A tryptophan in a loop of the target, a HEPN domain-containing protein from the Rhizobium/Agrobacterium group, marks one end of an otherwise largely helical site. A 65-residue minibinder lies against this site with two helices. All structures and binding outcomes here are computational estimates, and none has been measured.

Target sequence: MDFDEIIEKQIDGLPKKLVPFLEPASPTSGMERTWPYFAYAYERAFEVMAKEYCRVYPGQSYLLVPLVQLARHSMELALKNALHKCNAVYNEDLPTDKHYLLPLYDRLNSFLILRGIILEGDQWSKLVRKVLVHVDQVDSTGMVFRYPTDRTGAPYDPFEIDIEALIIAHHHVTLLADATVTMLDDMDRY

Starting binder sequence: MSSEQRLHAKIMAFKQRVAVIYKEDVKEAKANGDPEYEKKRFKLERALHQLESNGIDVEELKKYL

Folding the sequences together gives this model.
Amino acid sequence: MDFDEIIEKQIDGLPKKLVPFLEPASPTSGMERTWPYFAYAYERAFEVMAKEYCRVYPGQSYLLVPLVQLARHSMELALKNALHKCNAVYNEDLPTDKHYLLPLYDRLNSFLILRGIILEGDQWSKLVRKVLVHVDQVDSTGMVFRYPTDRTGAPYDPFEIDIEALIIAHHHVTLLADATVTMLDDMDRY
Amino acid sequence: MSSEQRLHAKIMAFKQRVAVIYKEDVKEAKANGDPEYEKKRFKLERALHQLESNGIDVEELKKYL
């Protein structure tokens, strides 16, 4: 019996309820490569991981580093999605190609204040800004939450981040960003 | 009420109105075989997710997903 025959017999022996798992995935619609989809998908990913981190805490989940990375990435995508939408709708050229969270957040807030959508001096903005400043300081290279060492092999410094404050800031950032996109998507209908 | 509470309340009220509008869009798109059905469903999904995350009951509206 050759190798292919052995594999076929093993597959034929699988329980029928496993067969759909082995079938190829259907083609996607292409929506998975849009800014709104990425922003929502990573928003959901952070929320799921944060829930598990909090369920295990103060126990060891080993999720701290990937949780902070997801927070950073999710907030970056949410802010860029909103800024891209502002640019498209108002024919603006707000920069969206930078790596730091705080400039992106301040850009969105300044634009929303300019348009009269939110008020200056909002306490949400002060809390969120404090968290984003800290995240940007810890991850000045964009690599600190993805790799244990820099390219020379030197370990990155230990860090401390207030995870409760991070979860709160993430919630406010994604709420504001999605509200902006929603408002601009269908302005004529509201 | 704090400025945080006012902004949050404004966003929640807006999202509740939008969810009703998007639910009607999804209902119509499904009935008419609209090629934009998936996009309209996704807009409703996002709106309902944020409402639910903020303690708003969305179970009736979820029936249209």

Each design is compared with the parent, the best design up to that point. Substituted residues belong to the binder, and the residues they contact belong to the target. Binder positions 3 to 25 lie in helix 1, and 38 to 54 in helix 2.

The first design is E38K+F42Y. Glu38 grazes target Met31, while Phe42 packs on target Met31, Pro36, Tyr37 and Tyr40. Relative to the parent, the pair weakens the predicted association. Tyr42 hydrogen-bonds to the Tyr37 backbone but leaves Pro36, and binder Glu45 loses its hydrogen bond to Tyr40. The added hydroxyl may shift the ring in this hydrophobic patch, though the charge reversal could also contribute.

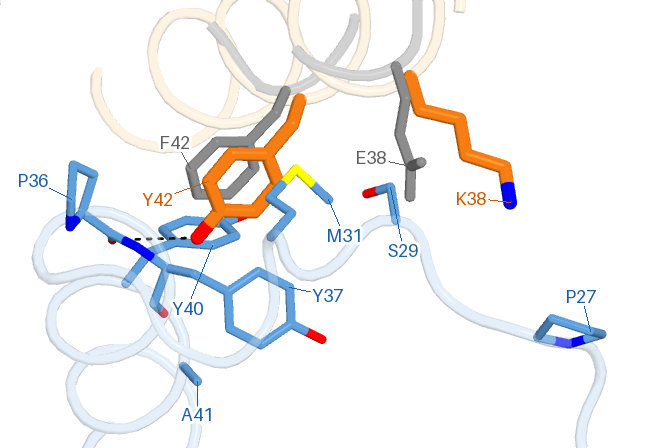
F42Y and E38K near target Met31, Pro36, Tyr37 and Tyr40, with old side chains gray, new ones orange and target residues blue. The close-ups each come from a single predicted structure, whose polar contacts are dashed; the description keeps to bonds found in a majority of the models.

In E4Q+L7H+I11V+E38W, Glu4 and Leu7 start on target Trp124, Ile11 on Leu175 and Ala179, and Glu38 at the edge of Met31. Should the binder carry these substitutions, its predicted affinity falls. Gln4 stays on Trp124, but His7 moves to Gln123, the shorter Val11 loses Ala179, and Trp38 adds little. Thinner hydrophobic packing along helix 1 is a plausible cause.

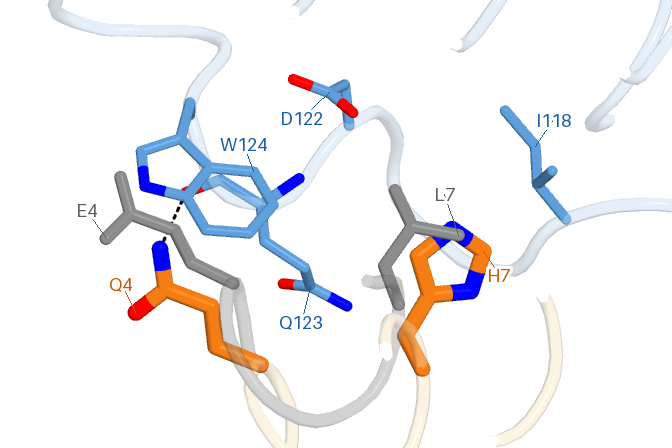
E4Q and L7H beside target Ile118, Asp122, Gln123 and Trp124.

Y22S+E38D+E45A+H49Y alters Glu38 and three hydrogen-bonding residues. Tyr22 bonds to target Asp186 and Tyr190, Glu45 to Tyr40 and Arg44, and His49 to Glu47. Predicted affinity is greatly reduced. The variant has no reliable placement on the target, so its contacts are unknown. Serine and alanine are probably too short to maintain the old bonds.

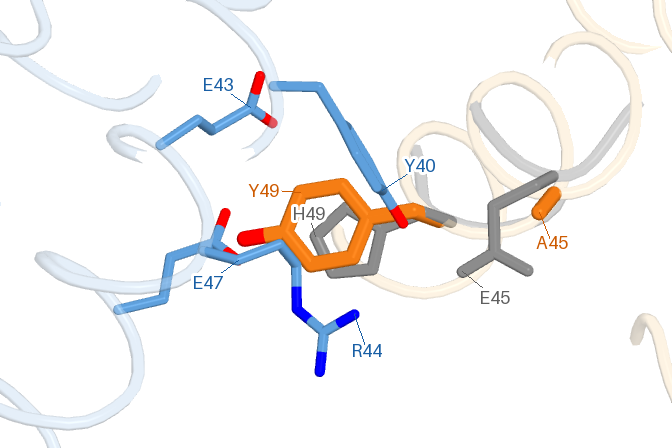
H49Y and E45A, overlaid on the parent's pose, near target Tyr40, Glu43, Arg44 and Glu47.

V18F+I21M+E38I+H49S replaces Val18 and Ile21, both on target Tyr190, along with the peripheral Glu38 and His49, which rests on Tyr40 and Arg44. The variant is expected to fall far short of the parent. Again no dependable pose emerges. A ring at 18 might crowd the interface, and serine cannot pack like histidine, but neither effect is isolated.

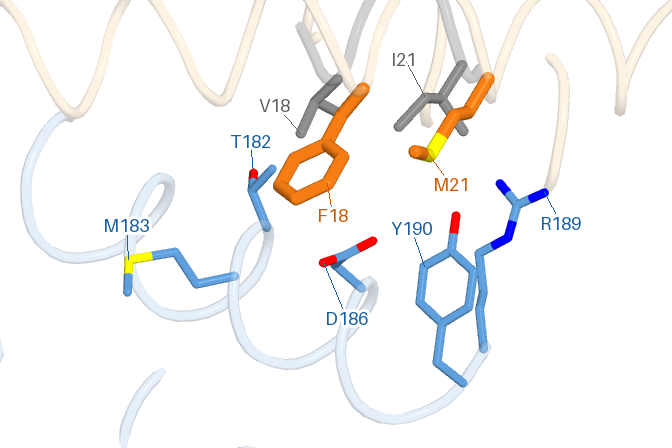
V18F and I21M near target Thr182, Asp186, Arg189 and Tyr190.

S3E+L7F+V18K+Y22M runs along helix 1. Ser3 brushes target Asp122 and Gln123, Leu7 lies on Trp124, and Val18 and Tyr22 both meet Thr182 and Tyr190. In the model, this variant seems to bind far less strongly than the parent. Its position on the target is uncertain. Possible costs include an acid near Asp122, a charge at a packing position and the missing Tyr22 hydroxyl.

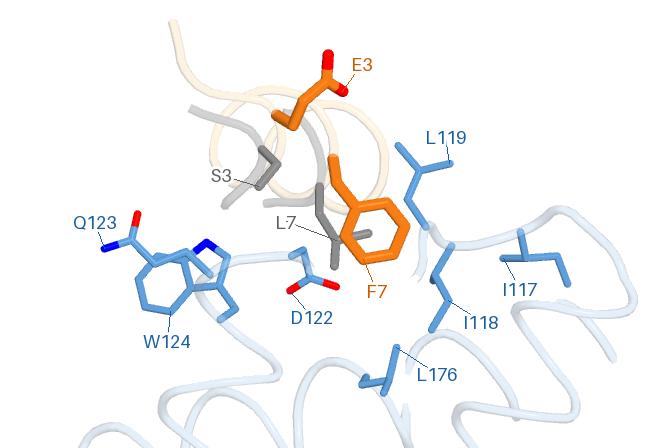
L7F and S3E near target Ile118, Asp122, Gln123 and Trp124.

Next is K10R+F14L+K15Y+E38D. Lys10 has no steady partner, Phe14 packs on target Thr182, Met183 and Tyr190, Lys15 bonds to Asp178 and Thr182, and Glu38 skims Met31. The predicted interaction benefits, and this design becomes the parent. Tyr15 packs on Leu175, Ala179 and Thr182 while hydrogen-bonding to Asp178 and the Ala179 backbone. Arg10 reaches the Ile117 backbone, whereas Leu14 loses Tyr190. Tyrosine plausibly suits this mixed surface by covering its nonpolar part while keeping a bond to the acid, although its share of the gain is not isolated.

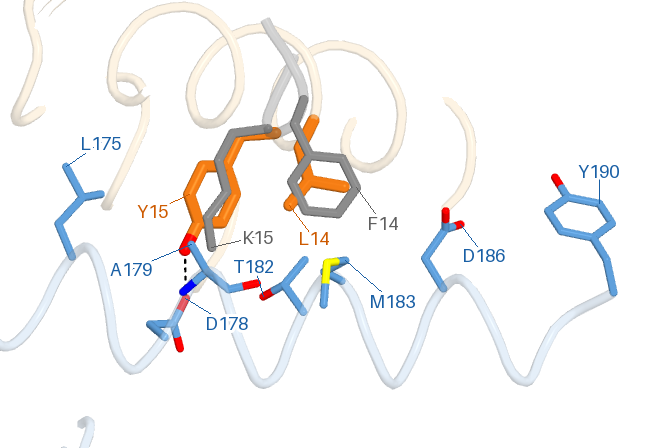
K15Y and F14L among target Leu175, Asp178, Ala179, Thr182, Met183 and Tyr190.

L14F+K39H changes Leu14, on target Thr182 and Met183, and Lys39, which hardly reaches Met31. Relative to the parent, the pair strengthens the computed association, and both substitutions are carried forward. Phe14 regains Tyr190, while His39 stays peripheral. Farther along helix 1, binder Glu4 gains a hydrogen bond to His172 and binder Arg6 a salt bridge to Asp122. The ring's longer reach is a likely contributor, but His39 may also matter.

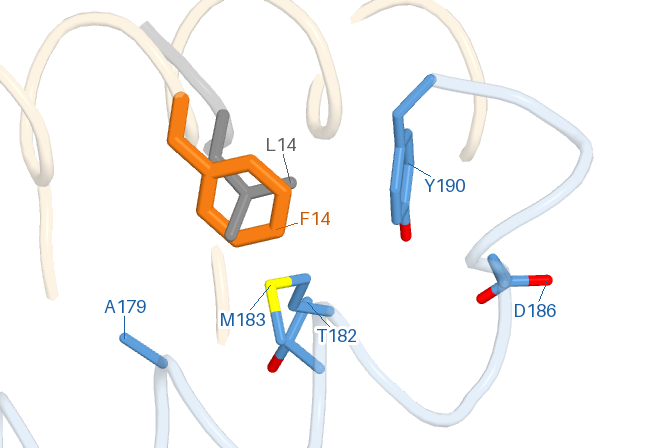
L14F beside target Thr182, Met183 and Tyr190.

R10L+V18Y+D25P+N54L replaces Arg10, now paired with target Asp122, Val18 on Thr182 and Tyr190, Asp25 paired with Arg189, and Asn54 bonded to His171. With these substitutions, modelled affinity falls sharply. Leu10 and Pro25 have no steady partners, Tyr18 trades Tyr190 for Asp186, and Leu54 packs on Leu175. Losing salt bridges at both ends of helix 1 probably hurts, and proline may distort the helix.

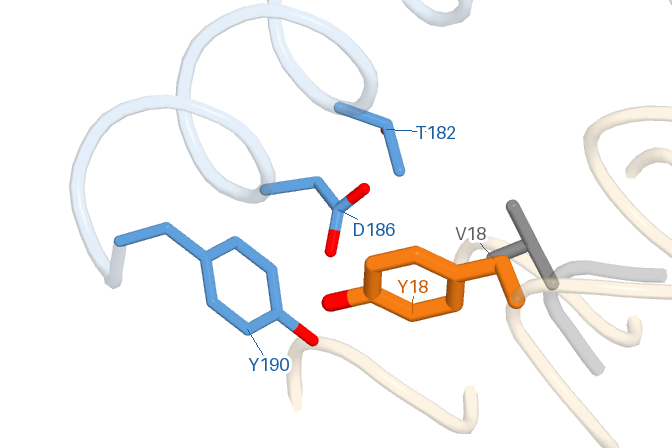
V18Y near target Thr182, Asp186 and Tyr190.

In I21K+E45D, the outgoing Ile21 packs on target Tyr190, and Glu45 both packs on and hydrogen-bonds to Tyr40. Computed affinity is much reduced. Lys21 bonds to Asp186 and Tyr190 but sits close to the positive Arg189, and Asp45 scarcely reaches Tyr40. Repulsion and the shortened acid may together outweigh the new bonds.

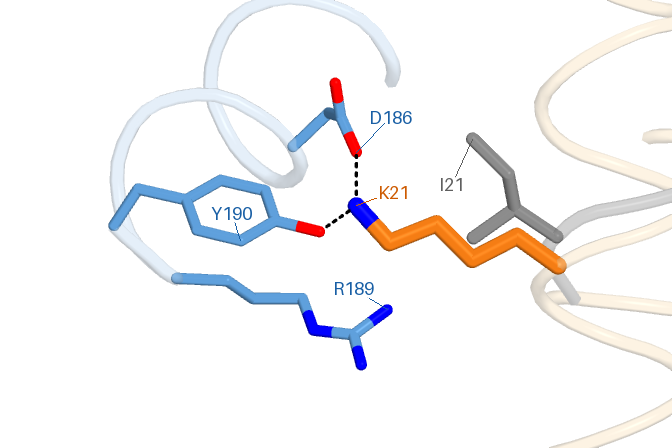
I21K among target Asp186, Arg189 and Tyr190.

F14T+Y22M removes two rings: Phe14 on target Thr182, Met183 and Tyr190, and Tyr22, which bonds to Asp186 and Tyr190. The variant is expected to fall short of the parent. Thr14 keeps only Met183, Met22 just brushes Thr182, and binder Val18 and Ile21 lose Tyr190 as well. These four residues appear to hold that tyrosine as a group.

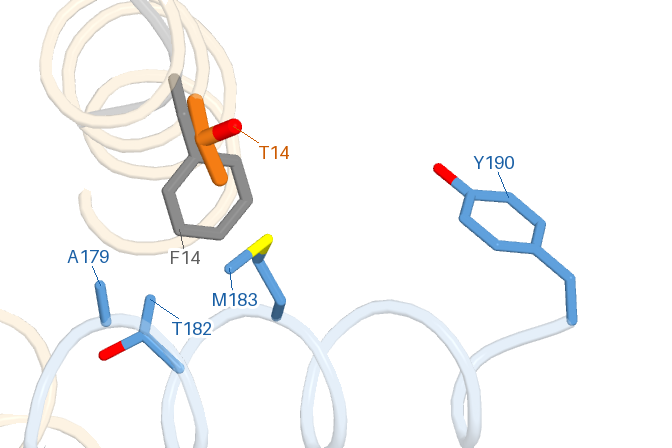
F14T near target Thr182, Met183 and Tyr190.

Y15H+K43Q changes Tyr15, which spans target Leu175, Asp178, Ala179 and Thr182, and Lys43, which pairs with Asp186. The modelled variant seems to bind much less strongly than the parent. His15 keeps Asp178 and Ala179 but loses Leu175 and Thr182, and Gln43 offers a hydrogen bond to Asp185 in place of the salt bridge. The smaller ring and the missing charge are both plausible costs.

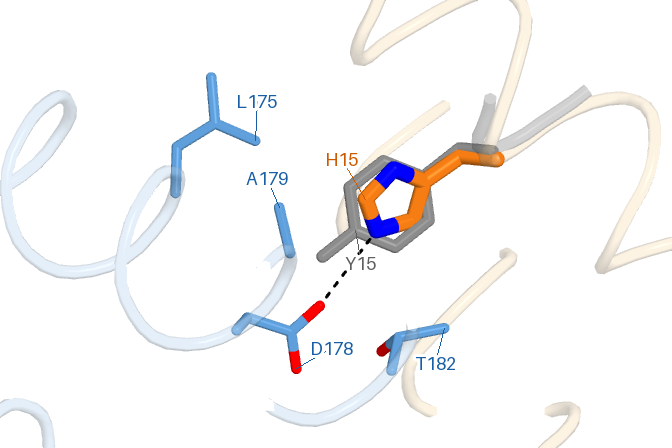
Y15H beside target Leu175, Asp178, Ala179 and Thr182.

S3T+H8Y+R10K+Y15S also changes Tyr15, together with Ser3, bonded to the target Gly121 backbone, His8 on Trp124, and Arg10 at Asp122. The predicted interaction suffers badly. Ser15 makes no steady contact, Tyr8 moves to Leu175, Lys10 turns to the Ile117 backbone, and Thr3 packs on Asp122. The binder probably loses both its central packing and part of its hold on the target loop.

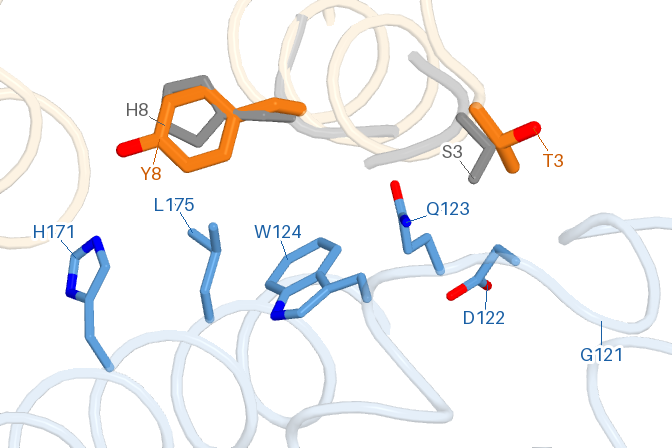
H8Y and S3T near target Gly121, Asp122, Trp124 and Leu175.

S3N+F14N+E45A+R46H replaces Ser3 at target Gly121, Phe14 on Thr182, Met183 and Tyr190, Glu45 on Tyr40, and Arg46, which lies on Tyr40 and bonds to Asp178 and Thr182. Relative to the parent, the set greatly weakens the predicted association. Asn3, Asn14 and Ala45 make only glancing contact. His46 still meets Tyr40 and Asp178, but with a hydrogen bond replacing the salt bridge. The loss is likely spread over both helices.

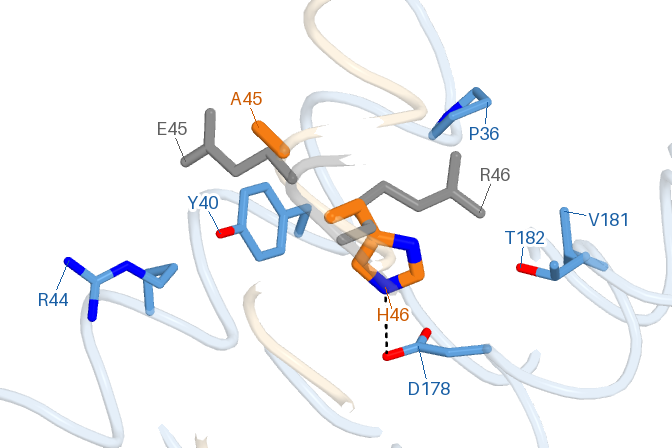
R46H and E45A near target Tyr40, Arg44, Asp178 and Thr182.

D25S+K43R alters two salt bridges, Asp25 to target Arg189 and Lys43 to Asp186. Should the binder carry both, its expected affinity falls. Ser25 has no steady partner, Arg43 sits near Arg189 instead of pairing with Asp186, and binder Phe14, Val18 and Ile21 lose Tyr190. Removing an acid while bringing a positive charge toward Arg189 probably unsettles this corner.

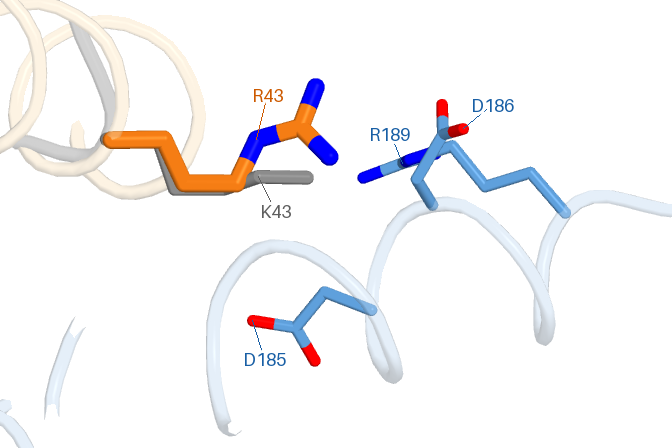
K43R near target Asp185, Asp186 and Arg189.

S3T+F14Y adds a methyl to Ser3, bonded to the target Gly121 backbone, and a hydroxyl to Phe14, on Thr182, Met183 and Tyr190. Predicted affinity is reduced. Both new residues keep the old contacts, so these do not explain the drop. Elsewhere, binder Glu4 and Arg6 lose their bonds to His172 and Asp122, which may reflect a shift of helix 1.

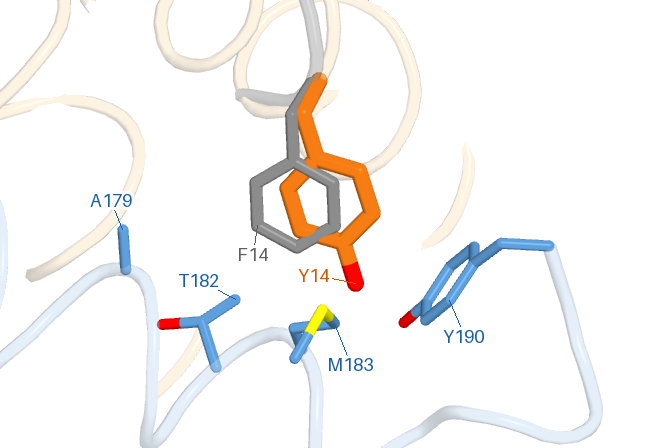
F14Y beside target Thr182, Met183 and Tyr190.

The best design overall comes from L14F+K39H and differs from the start by K10R+K15Y+E38D+K39H. It is predicted to bind far better than the start, with a confidently modelled interface.

Final binder sequence: MSSEQRLHARIMAFYQRVAVIYKEDVKEAKANGDPEYDHKRFKLERALHQLESNGIDVEELKKYL

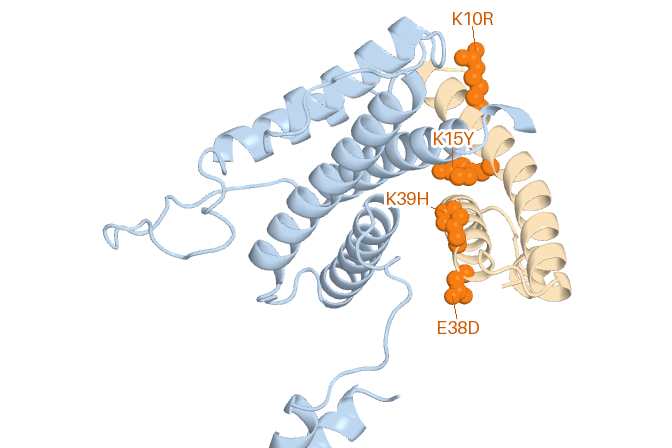
The final complex, with the target pale blue, the binder pale orange and side chains that differ from the start as orange spheres.

Because substitutions come in groups, the preferences at single positions are inferences. The predictions favor a packed core on binder helix 1: Leu7 and Ile11 toward target Trp124 and Leu175, Phe14 on Met183 and Tyr190, and Tyr15 covering Leu175, Ala179 and Thr182 while bonding to Asp178. Around target Tyr190, they favor aliphatic residues at binder positions 18 and 21 and a hydrogen-bonding tyrosine at 22.

Matched charges flank this core, with binder Arg6 and Arg10 at target Asp122, Asp25 at Arg189, Lys43 at Asp186 and Arg46 at Asp178. On helix 2, the predictions favor keeping binder Phe42, Glu45 and His49 around target Tyr40, while positions 38 and 39 contribute little direct contact. They disfavor small or polar replacements for Phe14, smaller residues at 15 and 22, a shorter side chain at 45, and added positive charge beside target Arg189.